The target is a LicD/FKTN/FKRP nucleotidyltransferase domain-containing protein from Listeriaceae, possibly just one domain of it.

Target sequence: MQTNVLEQVKRVELSILVDVAALCDKHDLTYYLIGGTLLGAIRHDGFIPWDDDIDIAMPRKDFETFQKIAQTELPESLFLHYGTTDPDYYLPIIKIKKNGTIFEEQSASSSIKHKGIFIDIFPLDNANTNTGFRFHTKGMLIKQIKNYLFLKINQEKQLSAWKKAILNLTKPIPASFVFQLLTKYMQTETSEDAPFYVNYGSQYGYKKQTMPKEMYDAPSKTTFEDQLFKIPRETPQLLERIYGKNYMDIPPASKRITHNPKRIQLNEECMA

Starting minibinder sequence: MKFIYNFFDEDDNLLLRVILDDPDDLEDYLDEHHPHIYNPYYHHKHIVYDLDQFEDKDTGIIYYIMEFFV

The two are predicted to dock like this:
């Protein structure tokens, strides 16, 4: 991605984050910067220079309240992309998209209806433990259901013989049913007294993404791109767990992860 | 508990087996012992789905993963 295009994409993403954070503050909803966004906030006071995404998380209760409120209160320039606004959307996370823009991922299904520049909102689910047979069974099954759902909606992928057999055997099962089952299974721990949050929506391992709730609660704040946003209370411990003790070190260019979208389109607002 | 990762080709030939005590160690293990093998979807921050396929940077071989524990 060209440097000037990357900076314009980042400006749009930041504008979305500002609006989402404002809506959360208005309704007293909890969110946290997470992942590379959180790391960037601490290490770079903003975006990691080669990075092109914003990720936040919300406790499941705040995530569900947010998606209801956003259906009517989100600014007109923004689109809430979730199962409640698009019956063909089968991702277990919210994307907030900028209308009139395009940021088409290489992995995106051709049937996705809104391909705008976006930020991701991940639900944090309750977990009673971070170890044991039931914990690992749930984590691995969620991973397999997510993978199955992806393959079911992205039929262009080359598959091994055994995966083809599973897809053929289960062909009558609608993707919408699998999505409902996935989201219900993610939420089976309903106790708010459960000691852990888990981010099942993440591409990273379910165990690494299971943290004591006191690492998150109560949020602190940090500067990201000259504005204040909520972060996990024990951010240094969280970053060390995810990225290692040397998370403040700038990785060599060969280890830097970047995105290579199919197509980017900016509107006149983005270019100001 | 042991976590087993079987890497198959498209013809179901077993190409690699990794056995770990901790599922969180897979990425570091691959980085150390098989640095040419990567998951193009696993490390992307815009990826919202979890694909258990890996690619060989050098050969272009696609690995299809079977993951379980004992």

All structures and binding outcomes here are predictions from a computer model, not measurements.

## Variant 1: Asp22Glu + Phe68Leu

Q: The starting design is our first baseline. Its Asp22, in a loop, forms a salt bridge with target Lys207, while Phe68, on the fourth strand, only grazes target Met140. What does Asp22Glu + Phe68Leu do?

A: Predicted binding is weaker, so the baseline stands. Glu22 hardly reaches Lys207, Leu68 stays marginal, and binder Tyr64 loses its hydrogen bond to the backbone of target Gln158. The broken salt bridge is a plausible cause, since equal charge does not guarantee equal geometry, but the two mutations cannot be separated.

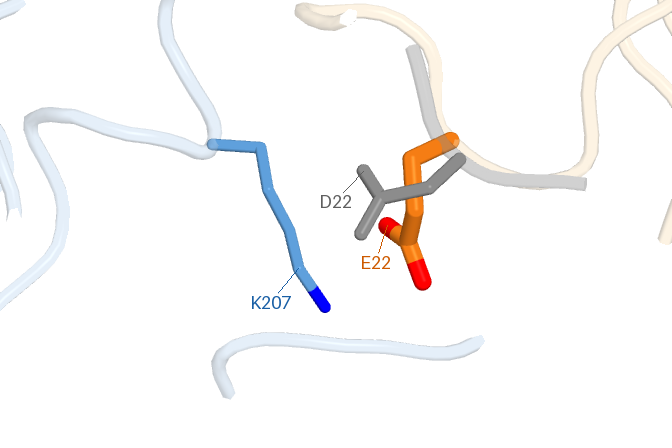
Asp22Glu beside target Lys207, with the old side chain gray, the new one orange and target residues blue. Each close-up shows one of several predicted models, with close polar atoms joined by dashes; some don't hold up in repeat predictions, and the text doesn't count them.

## Variant 2: His43Tyr

Q: His43, in the binder's second helix, rests against target Ile257. How does His43Tyr, a larger ring, fare there?

A: It ranks about level with the baseline and is not kept. Tyr43 lies against the same isoleucine, suggesting that either ring serves. Elsewhere, binder Asp31 gains a salt bridge to target Lys255, while binder Asp50 loses one to target Lys146.

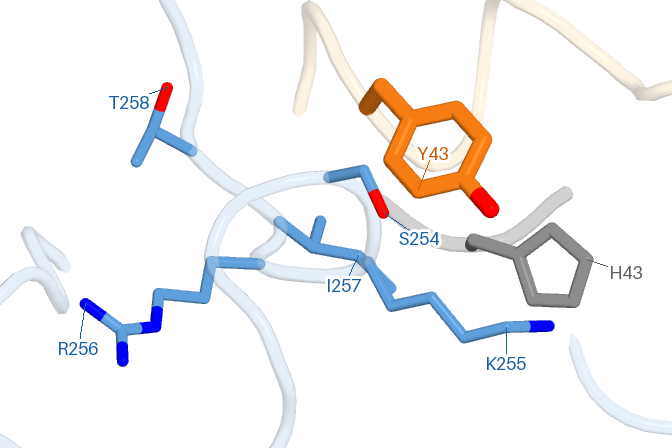
His43Tyr near target residues Ser254 to Thr258, with the old binder laid onto the new pose.

## Variant 3: His46Asn

Q: In the same helix, His46 sits among target Asp53, Phe103, Glu105, Phe118 and His259. What follows from His46Asn?

A: A large predicted loss, and the mutation is dropped. The model can no longer place the binder with confidence, so there are no new contacts to interpret. Asparagine is polar too, but probably lacks the size and flat ring that suit this mix of aromatic and acidic neighbors.

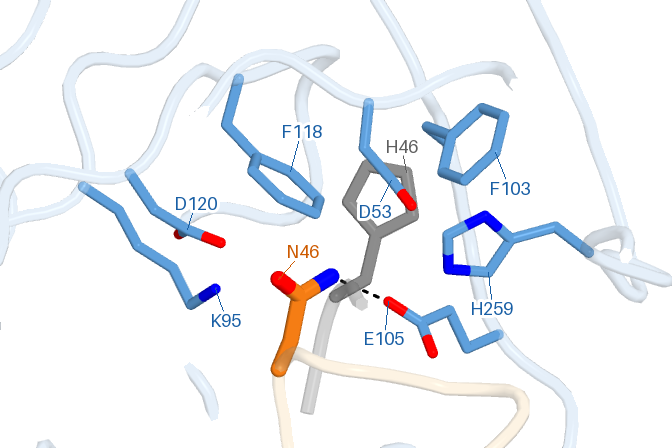
His46Asn among target Asp53, Phe103, Glu105, Phe118 and His259.

## Variant 4: Tyr41Asp

Q: Tyr41, also in the second helix, contacts target Ser107 and Lys157 and hydrogen-bonds to the lysine. What happens with Tyr41Asp?

A: Predicted binding is essentially unchanged, and Tyr41 stays. Asp41 only brushes Lys157. Binder Tyr42 also leaves target Gln203 and Tyr204, and binder Tyr64 loses its bond to target Gln158. These contacts appear to be dispensable.

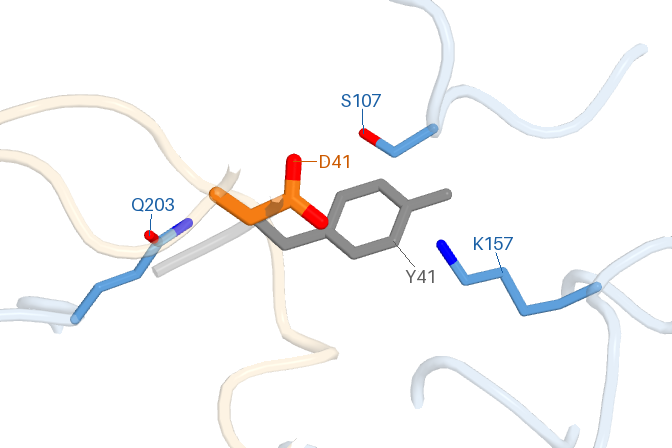
Tyr41Asp with target Ser107, Lys157 and Gln203.

## Variant 5: Asp52Asn

Q: The binder's loop residue Asp52 makes a salt bridge with target Lys163. Asp52Asn keeps the shape and removes the charge. Where does it rank?

A: About where the baseline does, so it is set aside. Asn52 hydrogen-bonds to target Lys143 instead. Binder Asp50 loses its bridge to target Lys146, but binder Lys45 gains one to target Asp53, and binder His44 bonds to target Ser107. The exchanges may roughly cancel.

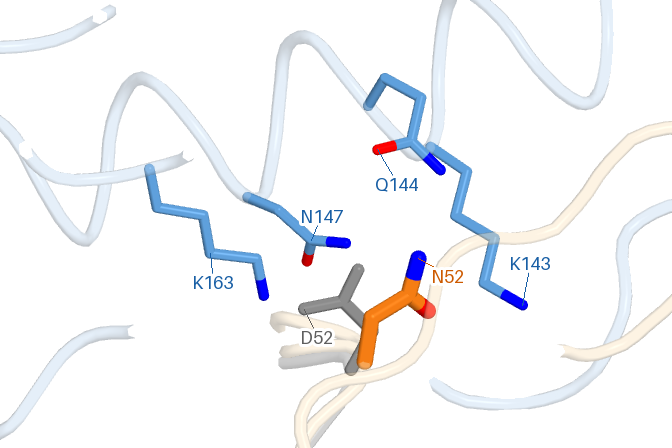
Asp52Asn with target Lys143, Gln144, Asn147 and Lys163.

## Variant 6: Glu67Met

Q: On the binder's fourth strand, Glu67 lies against target Met140 and forms a salt bridge with target Lys143. What is the effect of Glu67Met?

A: It is expected to reduce affinity, and Glu67 remains. Met67 keeps the Met140 contact but no longer engages Lys143. The likely cost is giving up that lysine with no new contact in return.

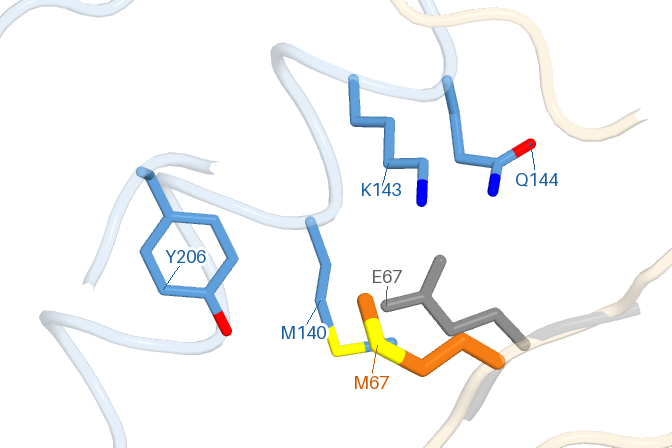
Glu67Met with target Met140, Lys143, Gln144 and Tyr206.

## Variant 7: Ile47Gln + Val48His

Q: Ile47, ending the binder's second helix, skims target Glu105 and Gln203. Val48, in the next loop, nestles against target Leu91 and Ile93. What comes of Ile47Gln + Val48His?

A: The pair brings a predicted gain and becomes the baseline. Gln47 only skims target Phe150 and Gln203, whereas His48 meets target Ile93, Asp120 and Phe122 and hydrogen-bonds to the aspartate. Binder Lys45 also gains a salt bridge to target Asp53. A ring at 48 may fill the space better than valine, though neither mutation can be credited alone.

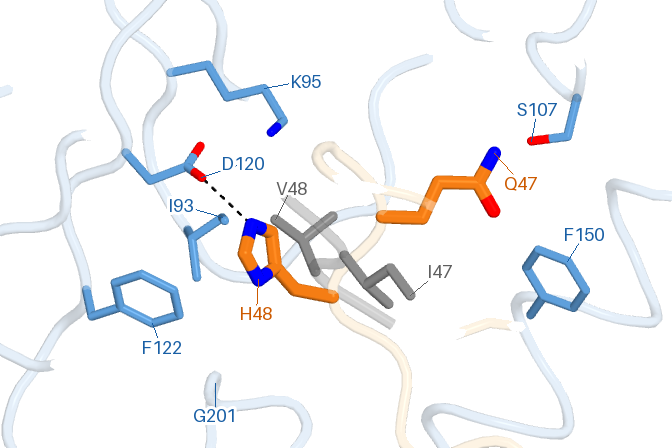
Ile47Gln + Val48His near target Ile93, Asp120, Phe122 and Phe150.

## Variant 8: Asp31Glu

Q: Asp31, in the binder's first helix, has no lasting contact with the target. What does the extra methylene of Asp31Glu change?

A: The ranking hardly moves, and Asp31 is retained. Glu31 does reach target Lys255 to form a salt bridge. Such a pair may be worth little at a surface, where water already solvates both charges well.

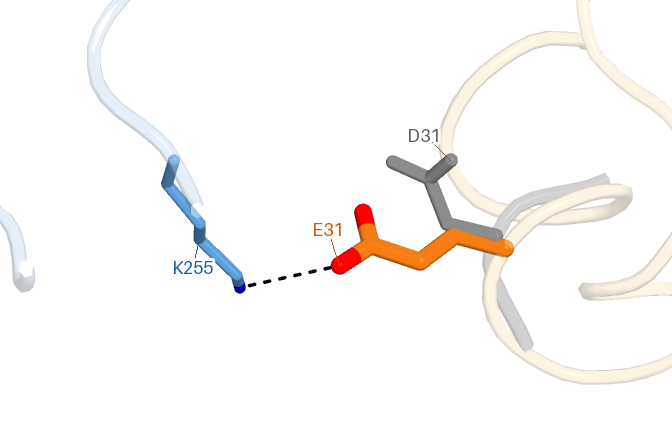
Asp31Glu beside target Lys255.

## Variant 9: Glu10Leu

Q: In a binder loop, Glu10 hydrogen-bonds to target Gln158, and its backbone bonds to that of target Ala161. How does the nonpolar substitution Glu10Leu compare?

A: It is predicted to improve binding and is carried forward. Leu10 settles against target Gln158 and Leu159. Covering nonpolar surface on this target loop probably outweighs the lost hydrogen bonds, which include one from binder Asp12 to the backbone of target Trp162.

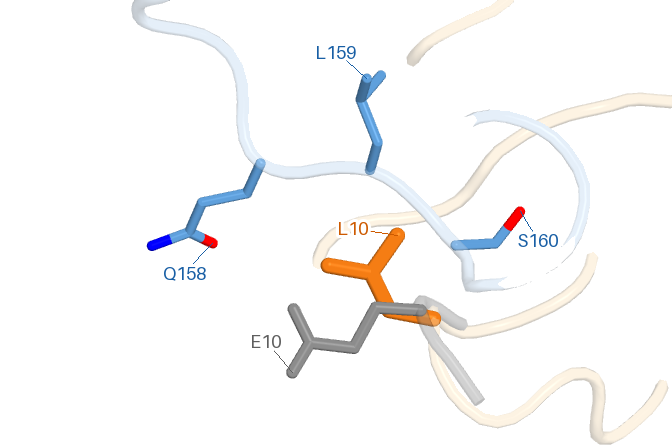
Glu10Leu with target Gln158, Leu159 and Ser160.

## Variant 10: Phe68Trp

Q: Binder Phe68 still makes only glancing contact with target Met140. What does the bulkier Phe68Trp do?

A: Predicted affinity stays much the same, as does the baseline. Trp68 is just as peripheral, although the backbone of binder Leu51 gains a hydrogen bond to target Asn147. The added bulk seems to find no target surface to cover.

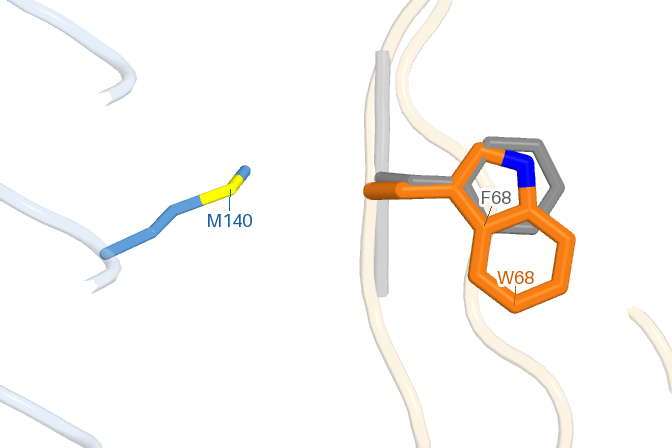
Phe68Trp beside target Met140.

## Variant 11: Asp24Arg

Q: Asp24, in the binder's first helix, touches target Lys207 and Lys208, with a salt bridge to the first and a hydrogen bond to the backbone of the second. What happens when Asp24Arg reverses the charge?

A: The variant ranks lower and is discarded. Arg24 still touches both lysines but makes neither bond, and binder Asp22 loses its own bridge to Lys207. A positive charge beside two lysines is the likely problem, and new hydrogen bonds from the binder's second helix do not make up for it.

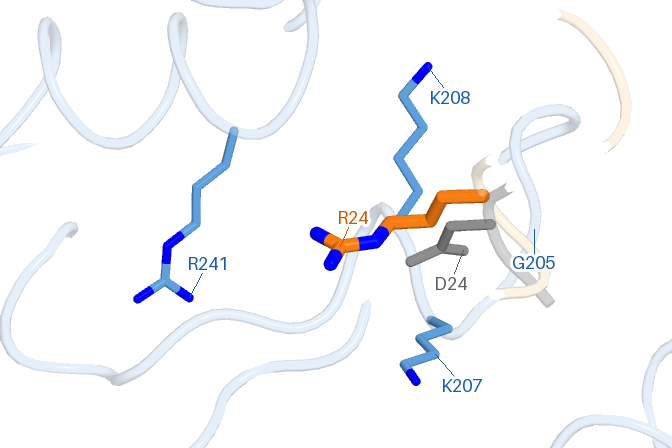
Asp24Arg with target Gly205, Lys207, Lys208 and Arg241.

## Variant 12: Glu67Tyr

Q: Binder Glu67 continues to contact target Met140 and pair with target Lys143. How does an aromatic replacement, Glu67Tyr, fare?

A: There is no clear predicted gain or loss, so glutamate stays. Tyr67 makes no salt bridge but spreads across target Met140, Lys143 and Gln144. Set beside the methionine variant, this suggests that engaging Lys143 is what counts, whether through charge or through a ring lying against it.

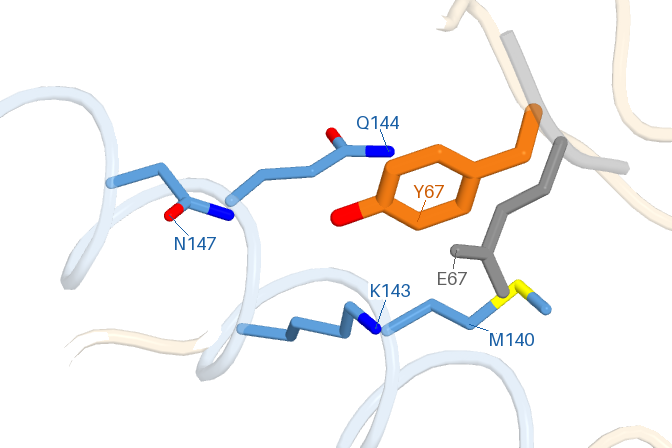
Glu67Tyr with target Met140, Lys143, Gln144 and Asn147.

## Variant 13: Lys45Tyr

Q: Lys45, in the binder's second helix, contacts target Asp53 and His259 and forms a salt bridge with the aspartate. What is the result of Lys45Tyr?

A: Predicted binding holds steady, and the mutation is not adopted. Tyr45 gives up both partners and merely grazes target Tyr204, while binder Asp50 gains a bridge to target Lys146. Either that compensates, or the lysine's contacts contribute little.

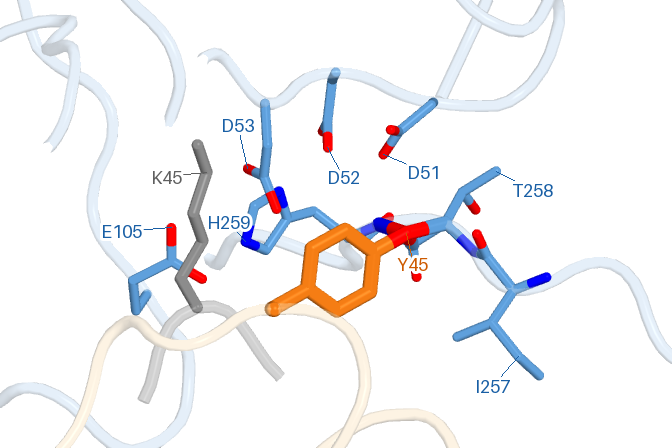
Lys45Tyr near target Asp53, Glu105, Ile257 and His259.

## Variant 14: Phe3Met + His48Val

Q: Phe3, on the binder's first strand, lies against target His136 and Met140. Binder His48 contacts target Ile93 and Phe122 and bonds to target Asp120. What does Phe3Met + His48Val do?

A: The combination is predicted to impair binding and is left behind. Met3 keeps only His136, and Val48 touches target Leu91 and Lys146. Binder residues 22 to 24 also lose contacts with target Lys207, with Asp22 turning to target Thr131 and His136. Removing either ring could be responsible.

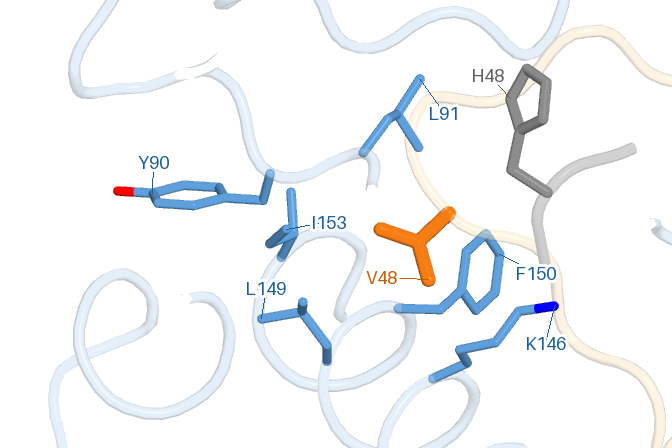
His48Val near target Leu91, Lys146 and Phe150, with the old binder laid onto the new pose.

## Variant 15: His48Phe

Q: His48Phe keeps a ring in this binder loop but cannot make histidine's hydrogen bond to target Asp120. How does it rank?

A: Roughly equal to the baseline, which keeps His48. Phe48 finds different, largely hydrophobic neighbors in target Tyr90, Leu91, Phe150 and Ile153. The Asp120 bond therefore looks replaceable when a ring can bury itself nearby.

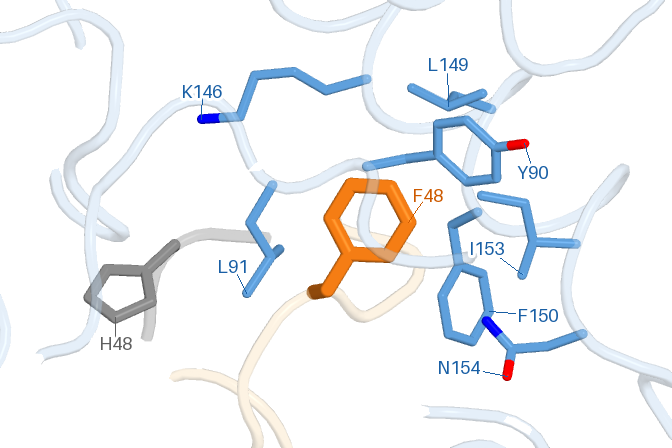
His48Phe near target Tyr90, Leu91, Phe150 and Ile153, with the old binder laid onto the new pose.

## Variant 16: Pro40Leu

Q: Pro40, in the binder's second helix, makes no persistent contact with the target. What should we expect from Pro40Leu?

A: Predicted binding is stronger, and this becomes the baseline. Leu40 has no persistent contact either, but the binder shifts on the target. Binder Asp31 gains a salt bridge to target Lys255, binder Lys45 moves from target Asp53 to Gln203 and Tyr204, and binder Tyr49 leaves target Leu91. The effect seems indirect: removing proline's backbone constraint may let the helix settle differently.

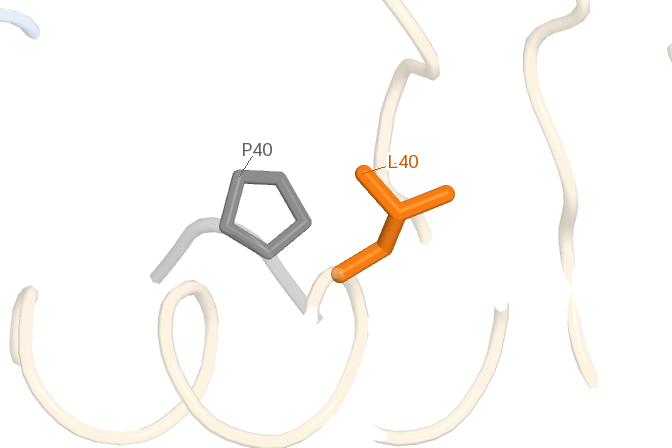
Pro40Leu, with the old binder laid onto the new pose and no target residue close enough to draw.

## The resulting design

The best design overall carries Glu10Leu + Pro40Leu + Ile47Gln + Val48His. It ranks far higher than the start, and its interface is predicted with confidence.

Final sequence: MKFIYNFFDLDDNLLLRVILDDPDDLEDYLDEHHPHIYNLYYHHKHQHYDLDQFEDKDTGIIYYIMEFFV

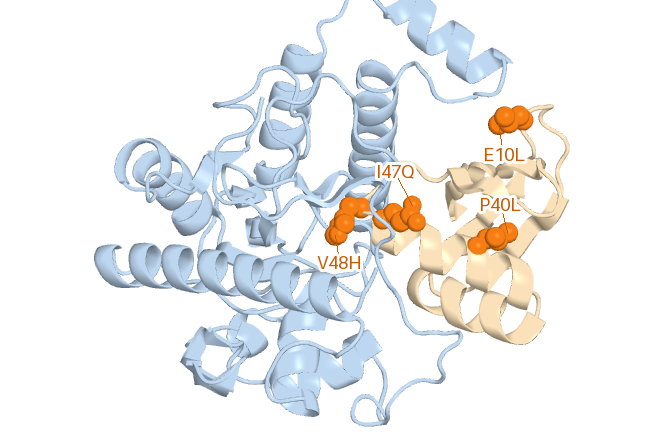
The whole final complex, with the target pale blue, the binder pale orange and the side chains that differ from the start as orange spheres.

## What the predictions favor

The predictions favor nonpolar side chains on the target's hydrophobic patches. Binder Phe3 and Phe69 cover the helix bearing target His136 and Met140, binder Leu51 meets target Phe150 and Leu151, and binder Tyr64 and Met66 meet target Trp162. None of these is mutated alone, so their support is mainly structural. Leucine at binder position 10, against target Gln158 and Leu159, is directly favored over glutamate.

The target's lysines call for well-placed partners. Binder Asp22 and Asp24 both pair with target Lys207, and binder position 67 does best with a side chain that engages target Lys143, either glutamate or tyrosine.

Around the binder's second helix, the model prefers leucine to proline at 40 and histidine to asparagine at 46. In the final pose, His46 lies against target Tyr204 and Ile257 and hydrogen-bonds to Tyr204 and, through its backbone, to target His259. Histidine and phenylalanine do equally well at 48 before the pose shifts, but His48 is not among the final design's main contacts.

Above all, the predictions argue against trading His46 for a small amide. They also disfavor a positive charge at binder position 24, methionine at 67, and removing the rings at 3 and 48 together. Extra bulk at 68 or a longer acid at 31 brings no predicted benefit.